User: The target is ribonuclease VapC39 from Mycobacterium tuberculosis.

Target sequence: MTALLDVNVLIALGWPNHVHHAAAQRWFTQFSSNGWATTPITEAGYVRISSNRSVMQVSTTPAIAIAQLAAMTSLAGHTFWPDDVPLIVGSAGDRDAVSNHRRVTDCHLIALAARYGGRLVTFDAALADSASAGLVEVL

Starting minibinder sequence: MKLRKISYEEFVRLEEKYRKKGLAVPIKGIGPVFIGAYKIVNGIAHALIFVFRTGEYYILLIPVEEFRELD

The two are predicted to dock like this:
Amino acid sequence: MTALLDVNVLIALGWPNHVHHAAAQRWFTQFSSNGWATTPITEAGYVRISSNRSVMQVSTTPAIAIAQLAAMTSLAGHTFWPDDVPLIVGSAGDRDAVSNHRRVTDCHLIALAARYGGRLVTFDAALADSASAGLVEVL
Amino acid sequence: MKLRKISYEEFVRLEEKYRKKGLAVPIKGIGPVFIGAYKIVNGIAHALIFVFRTGEYYILLIPVEEFRELD
Repeated sequence: MTALLDVNVLIALGWPNHVHHAAAQRWFTQFSSNGWATTPITEAGYVRISSNRSVMQVSTTPAIAIAQLAAMTSLAGHTFWPDDVPLIVGSAGDRDAVSNHRRVTDCHLIALAARYGGRLVTFDAALADSASAGLVEVL
Repeated sequence: MKLRKISYEEFVRLEEKYRKKGLAVPIKGIGPVFIGAYKIVNGIAHALIFVFRTGEYYILLIPVEEFRELD
């Protein structure tokens, strides 16, 4: 099934100086041809973080980060998922599903994965503990 | 300008030996790359690069004058 890549996986994949780069590259090499996805939230997150020189510890700009993302999404197996799951309506907006202010975006990404019949791929093991079986894959 | 493909393991190993750079820049004919480190040998820069379009790692051989213009 198609894998929605969390921002932390996209960053790891795109930047060789990232501590998890090898793991992201192994996953991408092995599984990306089965389908992988981005959505407006993950794309914006990628550009915002990848353009932050102090976070990335490299010379970078928003223009370069956008060009990198465009190059990544031109790779085989990529699909763009519109962000069409409202946070505040439907069962995904239930307050029990959003247990922590830091998890609001994560819960939304899981809901998108469920809507598109895919899964969220992330480095965040704690997120997998809080999700329905098969909706979150931890690298 | 010449490209020699290398493995991720070799990229990491050479990066520890070469002079750190840490630059993301477009290169004509290749597209956006990350330059991790380099050394200069007889007026030629040997730059360790990751090509975002392909996800592949290379040593880029480029005259030092052209290499400095990327910055």

All structures and binding outcomes here are computational estimates, and none has been measured.

After Tyr57Ser, does the binder attach to the target better than before?

Model: No, it is predicted to attach less well. Tyr57, on the binder's fifth strand, hydrogen-bonds to target His21 and Gln25. Serine keeps a hydroxyl but is probably too short to reach them, and the mutant cannot be placed reliably on the target. The starting design remains the running best.

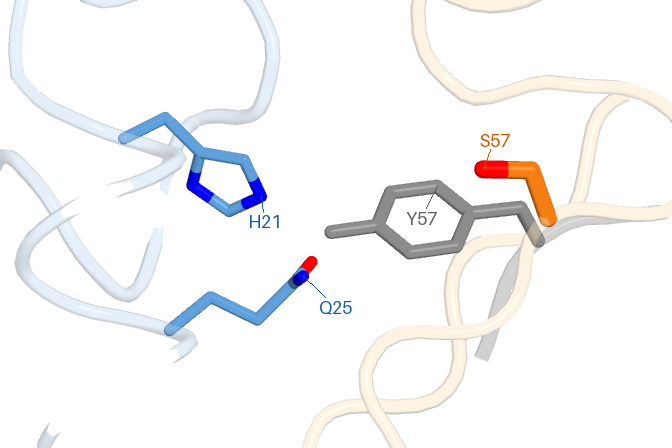
Tyr57Ser beside target His21 and Gln25, with the old side chain gray, the new one orange and target residues blue. These views use one predicted model apiece and draw its polar contacts as dashes; a bond that most other predictions lack is treated as absent in the text.

User: Would you expect Phe34Tyr to help the binder engage the target?

Model: Yes, it is expected to help. Either ring at this third-strand position rests against target loop residues Trp15, Pro16, Asn17 and Val58. The added hydroxyl may suit this partly polar patch, though the unchanged contacts do not explain the gain. Phe34Tyr is carried forward.

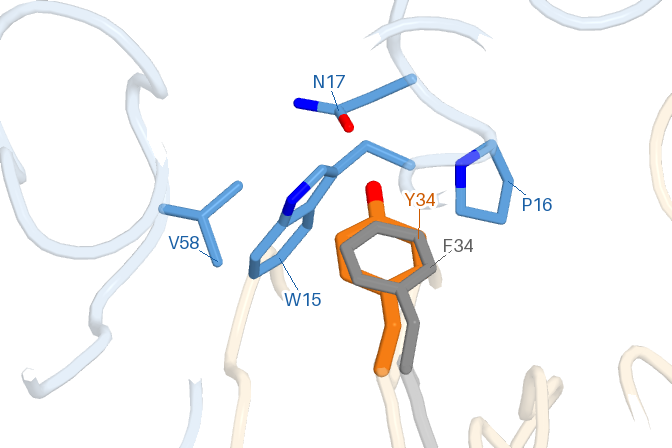
Phe34Tyr with target Trp15, Pro16, Asn17 and Val58.

User: Does Pro26Val weaken binding?

Model: No, it strengthens predicted binding. Pro26, on the binder's second strand, lies against target Ile64, whereas valine only grazes Ile64 and Ala67. Elsewhere, binder Phe50 and Phe52 both gain contact with target Gly14. Valine suits strands better than proline does, so it may let the sheet settle more favorably. The running best now carries Pro26Val and Phe34Tyr.

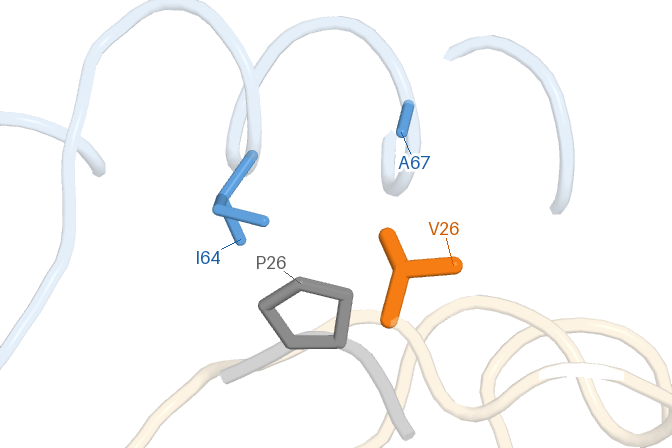
Pro26Val next to target Ile64 and Ala67.

User: Tell me whether the Tyr34Phe mutant gains or loses affinity.

Model: It loses a great deal of predicted affinity. Phenylalanine still meets target Trp15, Pro16, Asn17 and Val58, but binder Ala24 loses contact with target Thr60, and binder Tyr57 loses its hydrogen bond to target Gln25. The hydroxyl thus appears useful with either proline or valine at binder position 26, and Tyr34 stays.

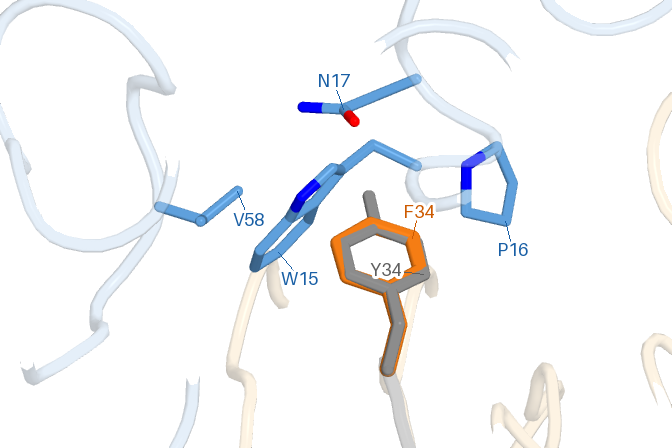
Tyr34Phe among target Trp15, Pro16, Asn17 and Val58.

User: Does Leu23Arg improve recognition of the target?

Model: No, modelled recognition worsens. Leu23, on the binder's second strand, only brushes target Val58 and Ser59. Arginine makes fuller contact with Ser59, but binder Ala24 and Phe50 part from target Thr60 and Gly14, respectively, and binder Tyr57 no longer bonds to target Gln25. The longer side chain may disturb how the sheet sits. Leu23 is kept.

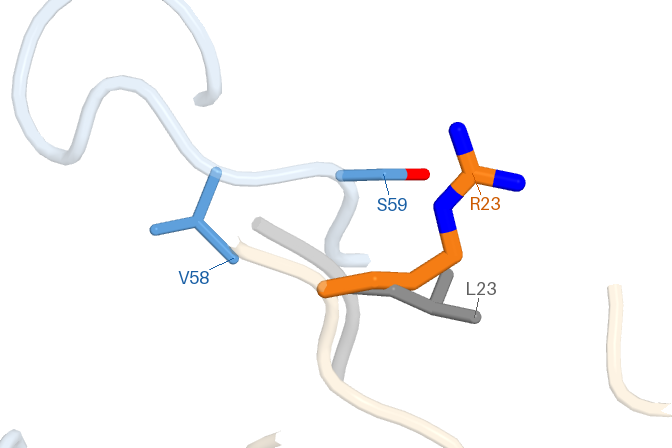
Leu23Arg near target Val58 and Ser59.

User: With Tyr8Ile, does the binder attach better?

Model: No, it is predicted to attach less well than the running best. Tyr8, in the binder's first helix, leans on the target helix at His21 and Ala22. Isoleucine keeps only Ala22, presumably because it lacks the ring's reach, and binder Ala24 loses target Thr60. Tyr8 stays.

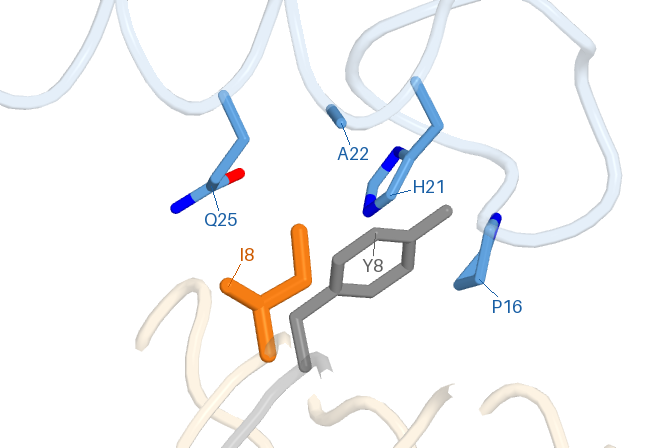
Tyr8Ile with target Pro16, His21, Ala22 and Gln25.

User: Would you expect Pro32Leu to help engagement?

Model: No, it is expected to hinder engagement severely. Both residues, on the binder's third strand, contact target Ala67 and Gln68. With leucine, however, binder Phe52 picks up target Trp15, binder Phe50 and Phe52 both leave target Gly14, and binder Ala24 leaves target Thr60. This suggests that compact proline fits against the target helix, while a bulkier residue displaces its neighbors. Pro32 is retained.

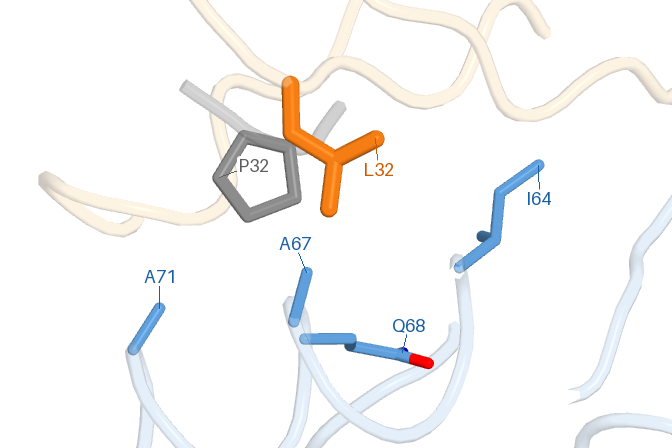
Pro32Leu facing target Ile64, Ala67, Gln68 and Ala71.

User: Does Tyr34Leu weaken binding?

Model: Yes, computed binding is much weaker. Binder Tyr34 covers target Trp15, Pro16, Asn17 and Val58, while the leucine mutant has no dependable bound arrangement. A flat aromatic face probably suits the tryptophan and proline rings better than a branched chain does. The running best keeps Tyr34.

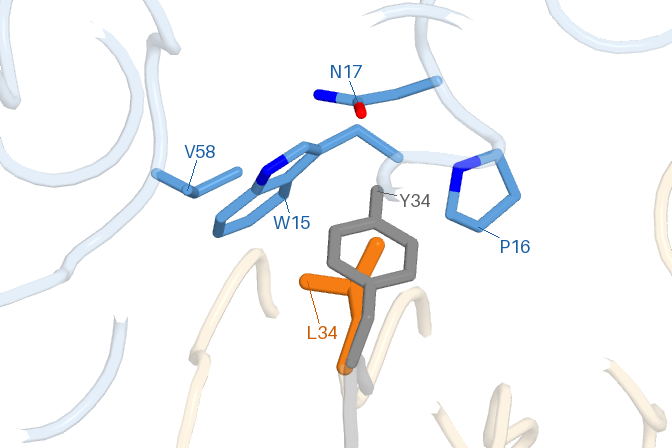
Tyr34Leu beside target Trp15, Pro16, Asn17 and Val58.

User: Does the Tyr8Val mutant gain or lose affinity?

Model: Its predicted affinity falls sharply. Where binder Tyr8 reaches target His21 and Ala22, valine makes no consistent contact, probably because it is too short. Binder Ala24 also loses target Thr60, and binder Phe50 loses target Gly14. The mutation is dropped.

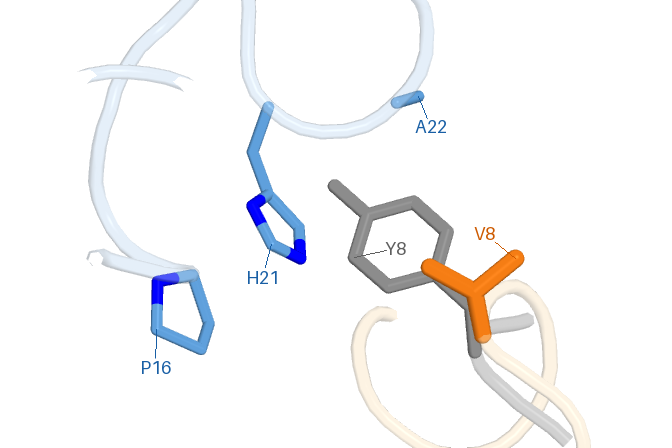
Tyr8Val near target Pro16, His21 and Ala22.

User: Does Phe50Leu confer improved recognition?

Model: No, modelled recognition becomes far worse. Phe50, on the binder's fourth strand, sits against target Gly14, Pro16 and His21, and with leucine the binder's placement is uncertain. The broad ring may be needed to span the target's helix and loop residues together. Phe50 stays.

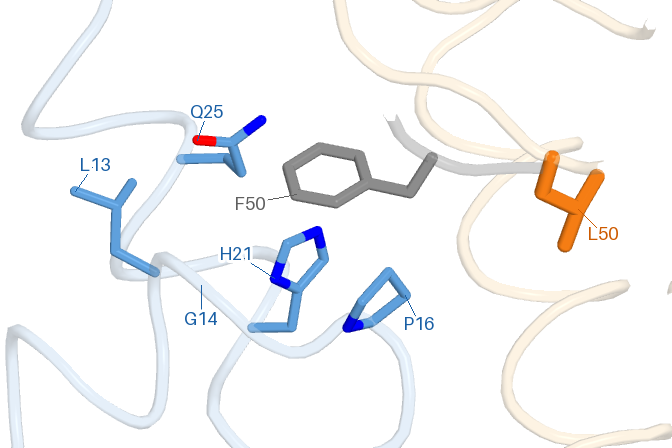
Phe50Leu laid onto the earlier design's pose, with target Leu13, Gly14, Pro16, His21 and Gln25.

User: After Phe52Asp, does the binder attach better than before?

Model: No, it is predicted to attach far less well. Phe52, in a binder loop, touches target Gly14, Gln68 and Met72, while the aspartate mutant yields no trustworthy complex. Removing the ring and putting a negative charge against these uncharged residues is probably costly. The running best is unchanged.

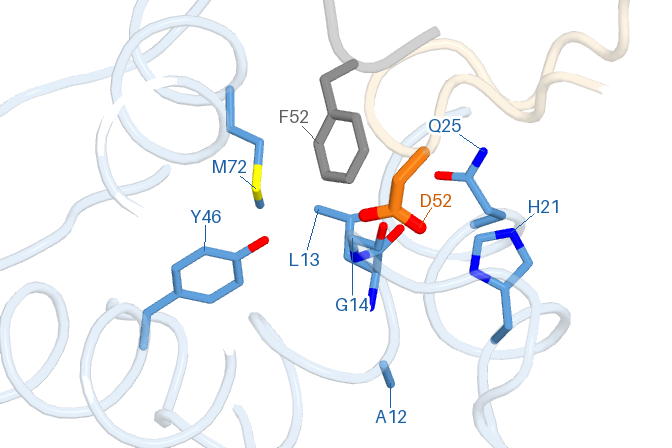
Phe52Asp laid onto the earlier design's pose, with target residues including Gly14, Tyr46 and Met72.

User: Would Tyr8Ser help the binder engage the target?

Model: No, it is expected to hinder engagement greatly. The mutation removes the ring that meets target His21 and Ala22, and no clear binding position emerges. Small, polar serine likely offers too little surface to this helix. Tyr8 is kept.

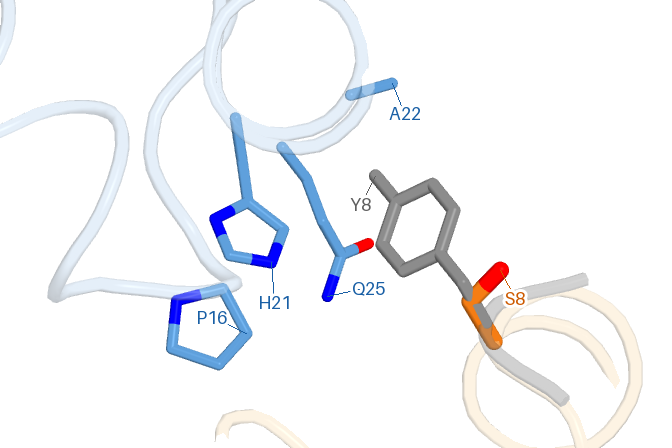
Tyr8Ser alongside target Pro16, His21, Ala22 and Gln25.

User: Does Leu23Trp weaken binding?

Model: Yes, it weakens predicted binding. Tryptophan replaces leucine's light touch on target Val58 and Ser59 with firmer contact on Ser59, but binder Ala24 loses target Thr60 and binder Phe50 loses target Gly14. As with arginine, extra bulk here seems to cost more elsewhere than it gains locally. Leu23 remains.

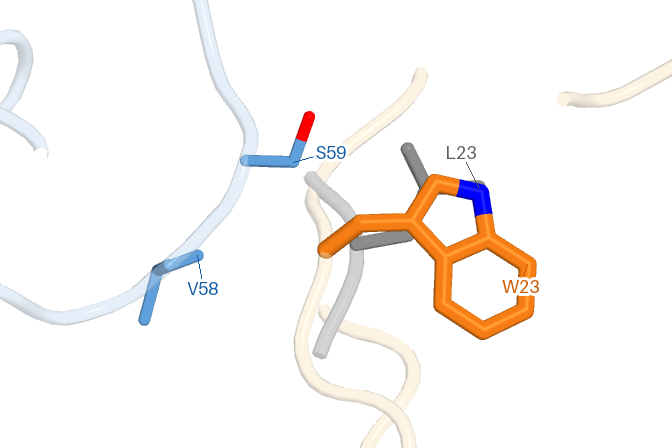
Leu23Trp next to target Val58 and Ser59.

User: Tell me whether the Phe52His mutant gains or loses affinity.

Model: It gains a great deal of predicted affinity. Histidine keeps phenylalanine's contacts with target Gly14, Gln68 and Met72 and adds a hydrogen bond to the Gly14 backbone. A ring that also satisfies a backbone polar group is the likely advantage.

Binder Pro32 now reaches target Ala71, and binder Tyr57 rests against target Gln25 instead of hydrogen-bonding to it. The gain comes even though binder Gly22 loses its backbone hydrogen bond to target Ser59 and binder Ala24 leaves target Thr60, so neither contact looks essential. Phe52His joins the running best.

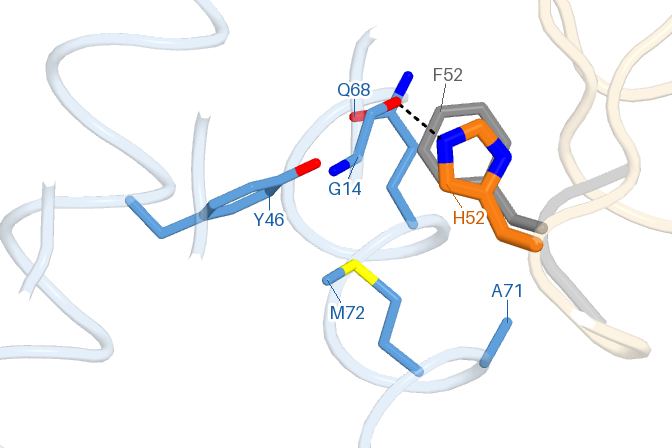
Phe52His with target Gly14, Tyr46, Gln68, Ala71 and Met72.

User: Does His52Thr improve recognition?

Model: No, computed recognition worsens greatly. Threonine gives up the hydrogen bond to target Gly14 and the packing against Gly14, Gln68 and Met72, and merely skims target Val58. The binder shifts position, and its Tyr57 no longer rests on target Gln25. Polarity without a ring's shape and reach appears insufficient, and His52 stays.

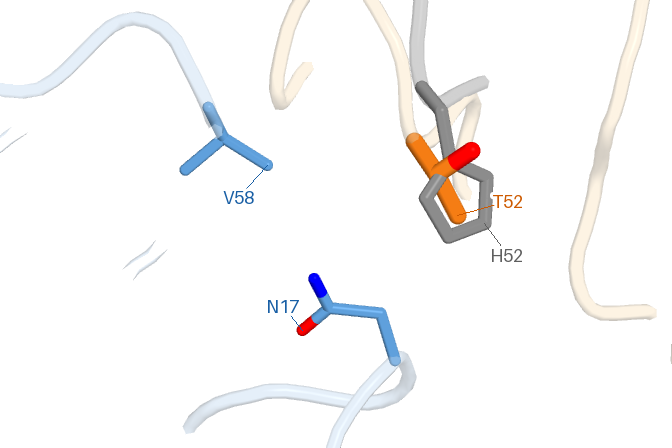
His52Thr with the old binder laid onto the new pose, near target Asn17 and Val58.

User: With His52 in place, does Tyr8Ile make the binder attach better?

Model: No, it is predicted to attach about as before. Isoleucine again keeps target Ala22 but not His21. Binder Tyr57 now packs against that histidine, while binder Phe50 loses target Gly14. The same mutation is unfavorable alongside binder Phe52, so His52 may make the interface more tolerant. The running best keeps Tyr8.

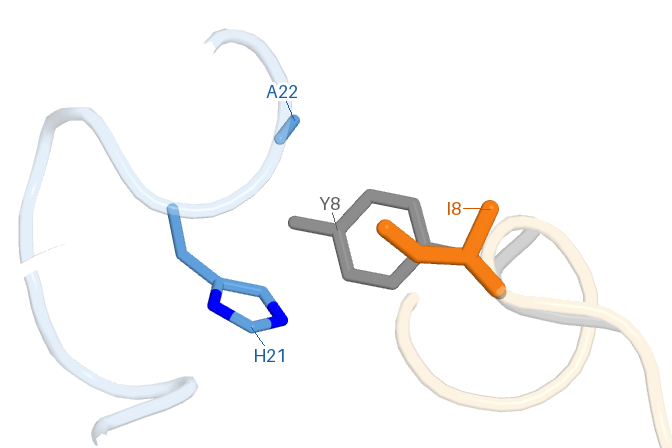
Tyr8Ile beside target His21 and Ala22.

User: Which design is best overall?

Model: The one carrying Pro26Val, Phe34Tyr and Phe52His ranks far above the start, and its interface is predicted with confidence.

Final sequence: MKLRKISYEEFVRLEEKYRKKGLAVVIKGIGPVYIGAYKIVNGIAHALIFVHRTGEYYILLIPVEEFRELD

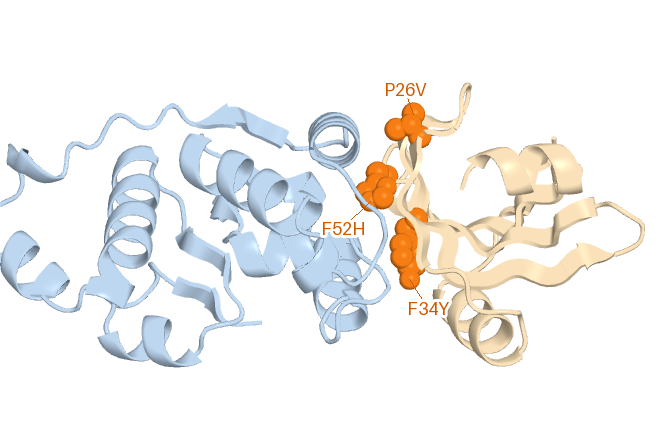
The whole final complex, with the target pale blue, the binder pale orange and the side chains that differ from the start as orange spheres.

User: What does this target want from a binder?

Model: The predictions favor rings gathered around target Gly14 to Asn17 and His21. On the binder, that means tyrosine at 34, phenylalanine at 50 and histidine at 52, where the ring both packs and hydrogen-bonds to the target backbone. Binder Tyr57 and Tyr8 cover the target helix bearing His21, Ala22 and Gln25, although isoleucine is tolerated at 8 once His52 is present.

Compact Pro32 and strand-friendly Val26 appear to help the binder's sheet sit well. Binder Phe11 touches target Pro16, and the backbones of binder Ala24 and Gly55 bond to target Ser59 and Gln25, respectively, but no mutant tests those positions.

The predictions disfavor small side chains at binder positions 8 and 57, leucine in place of the rings at 34 and 50, aspartate or threonine at 52, and added bulk at 23 or 32.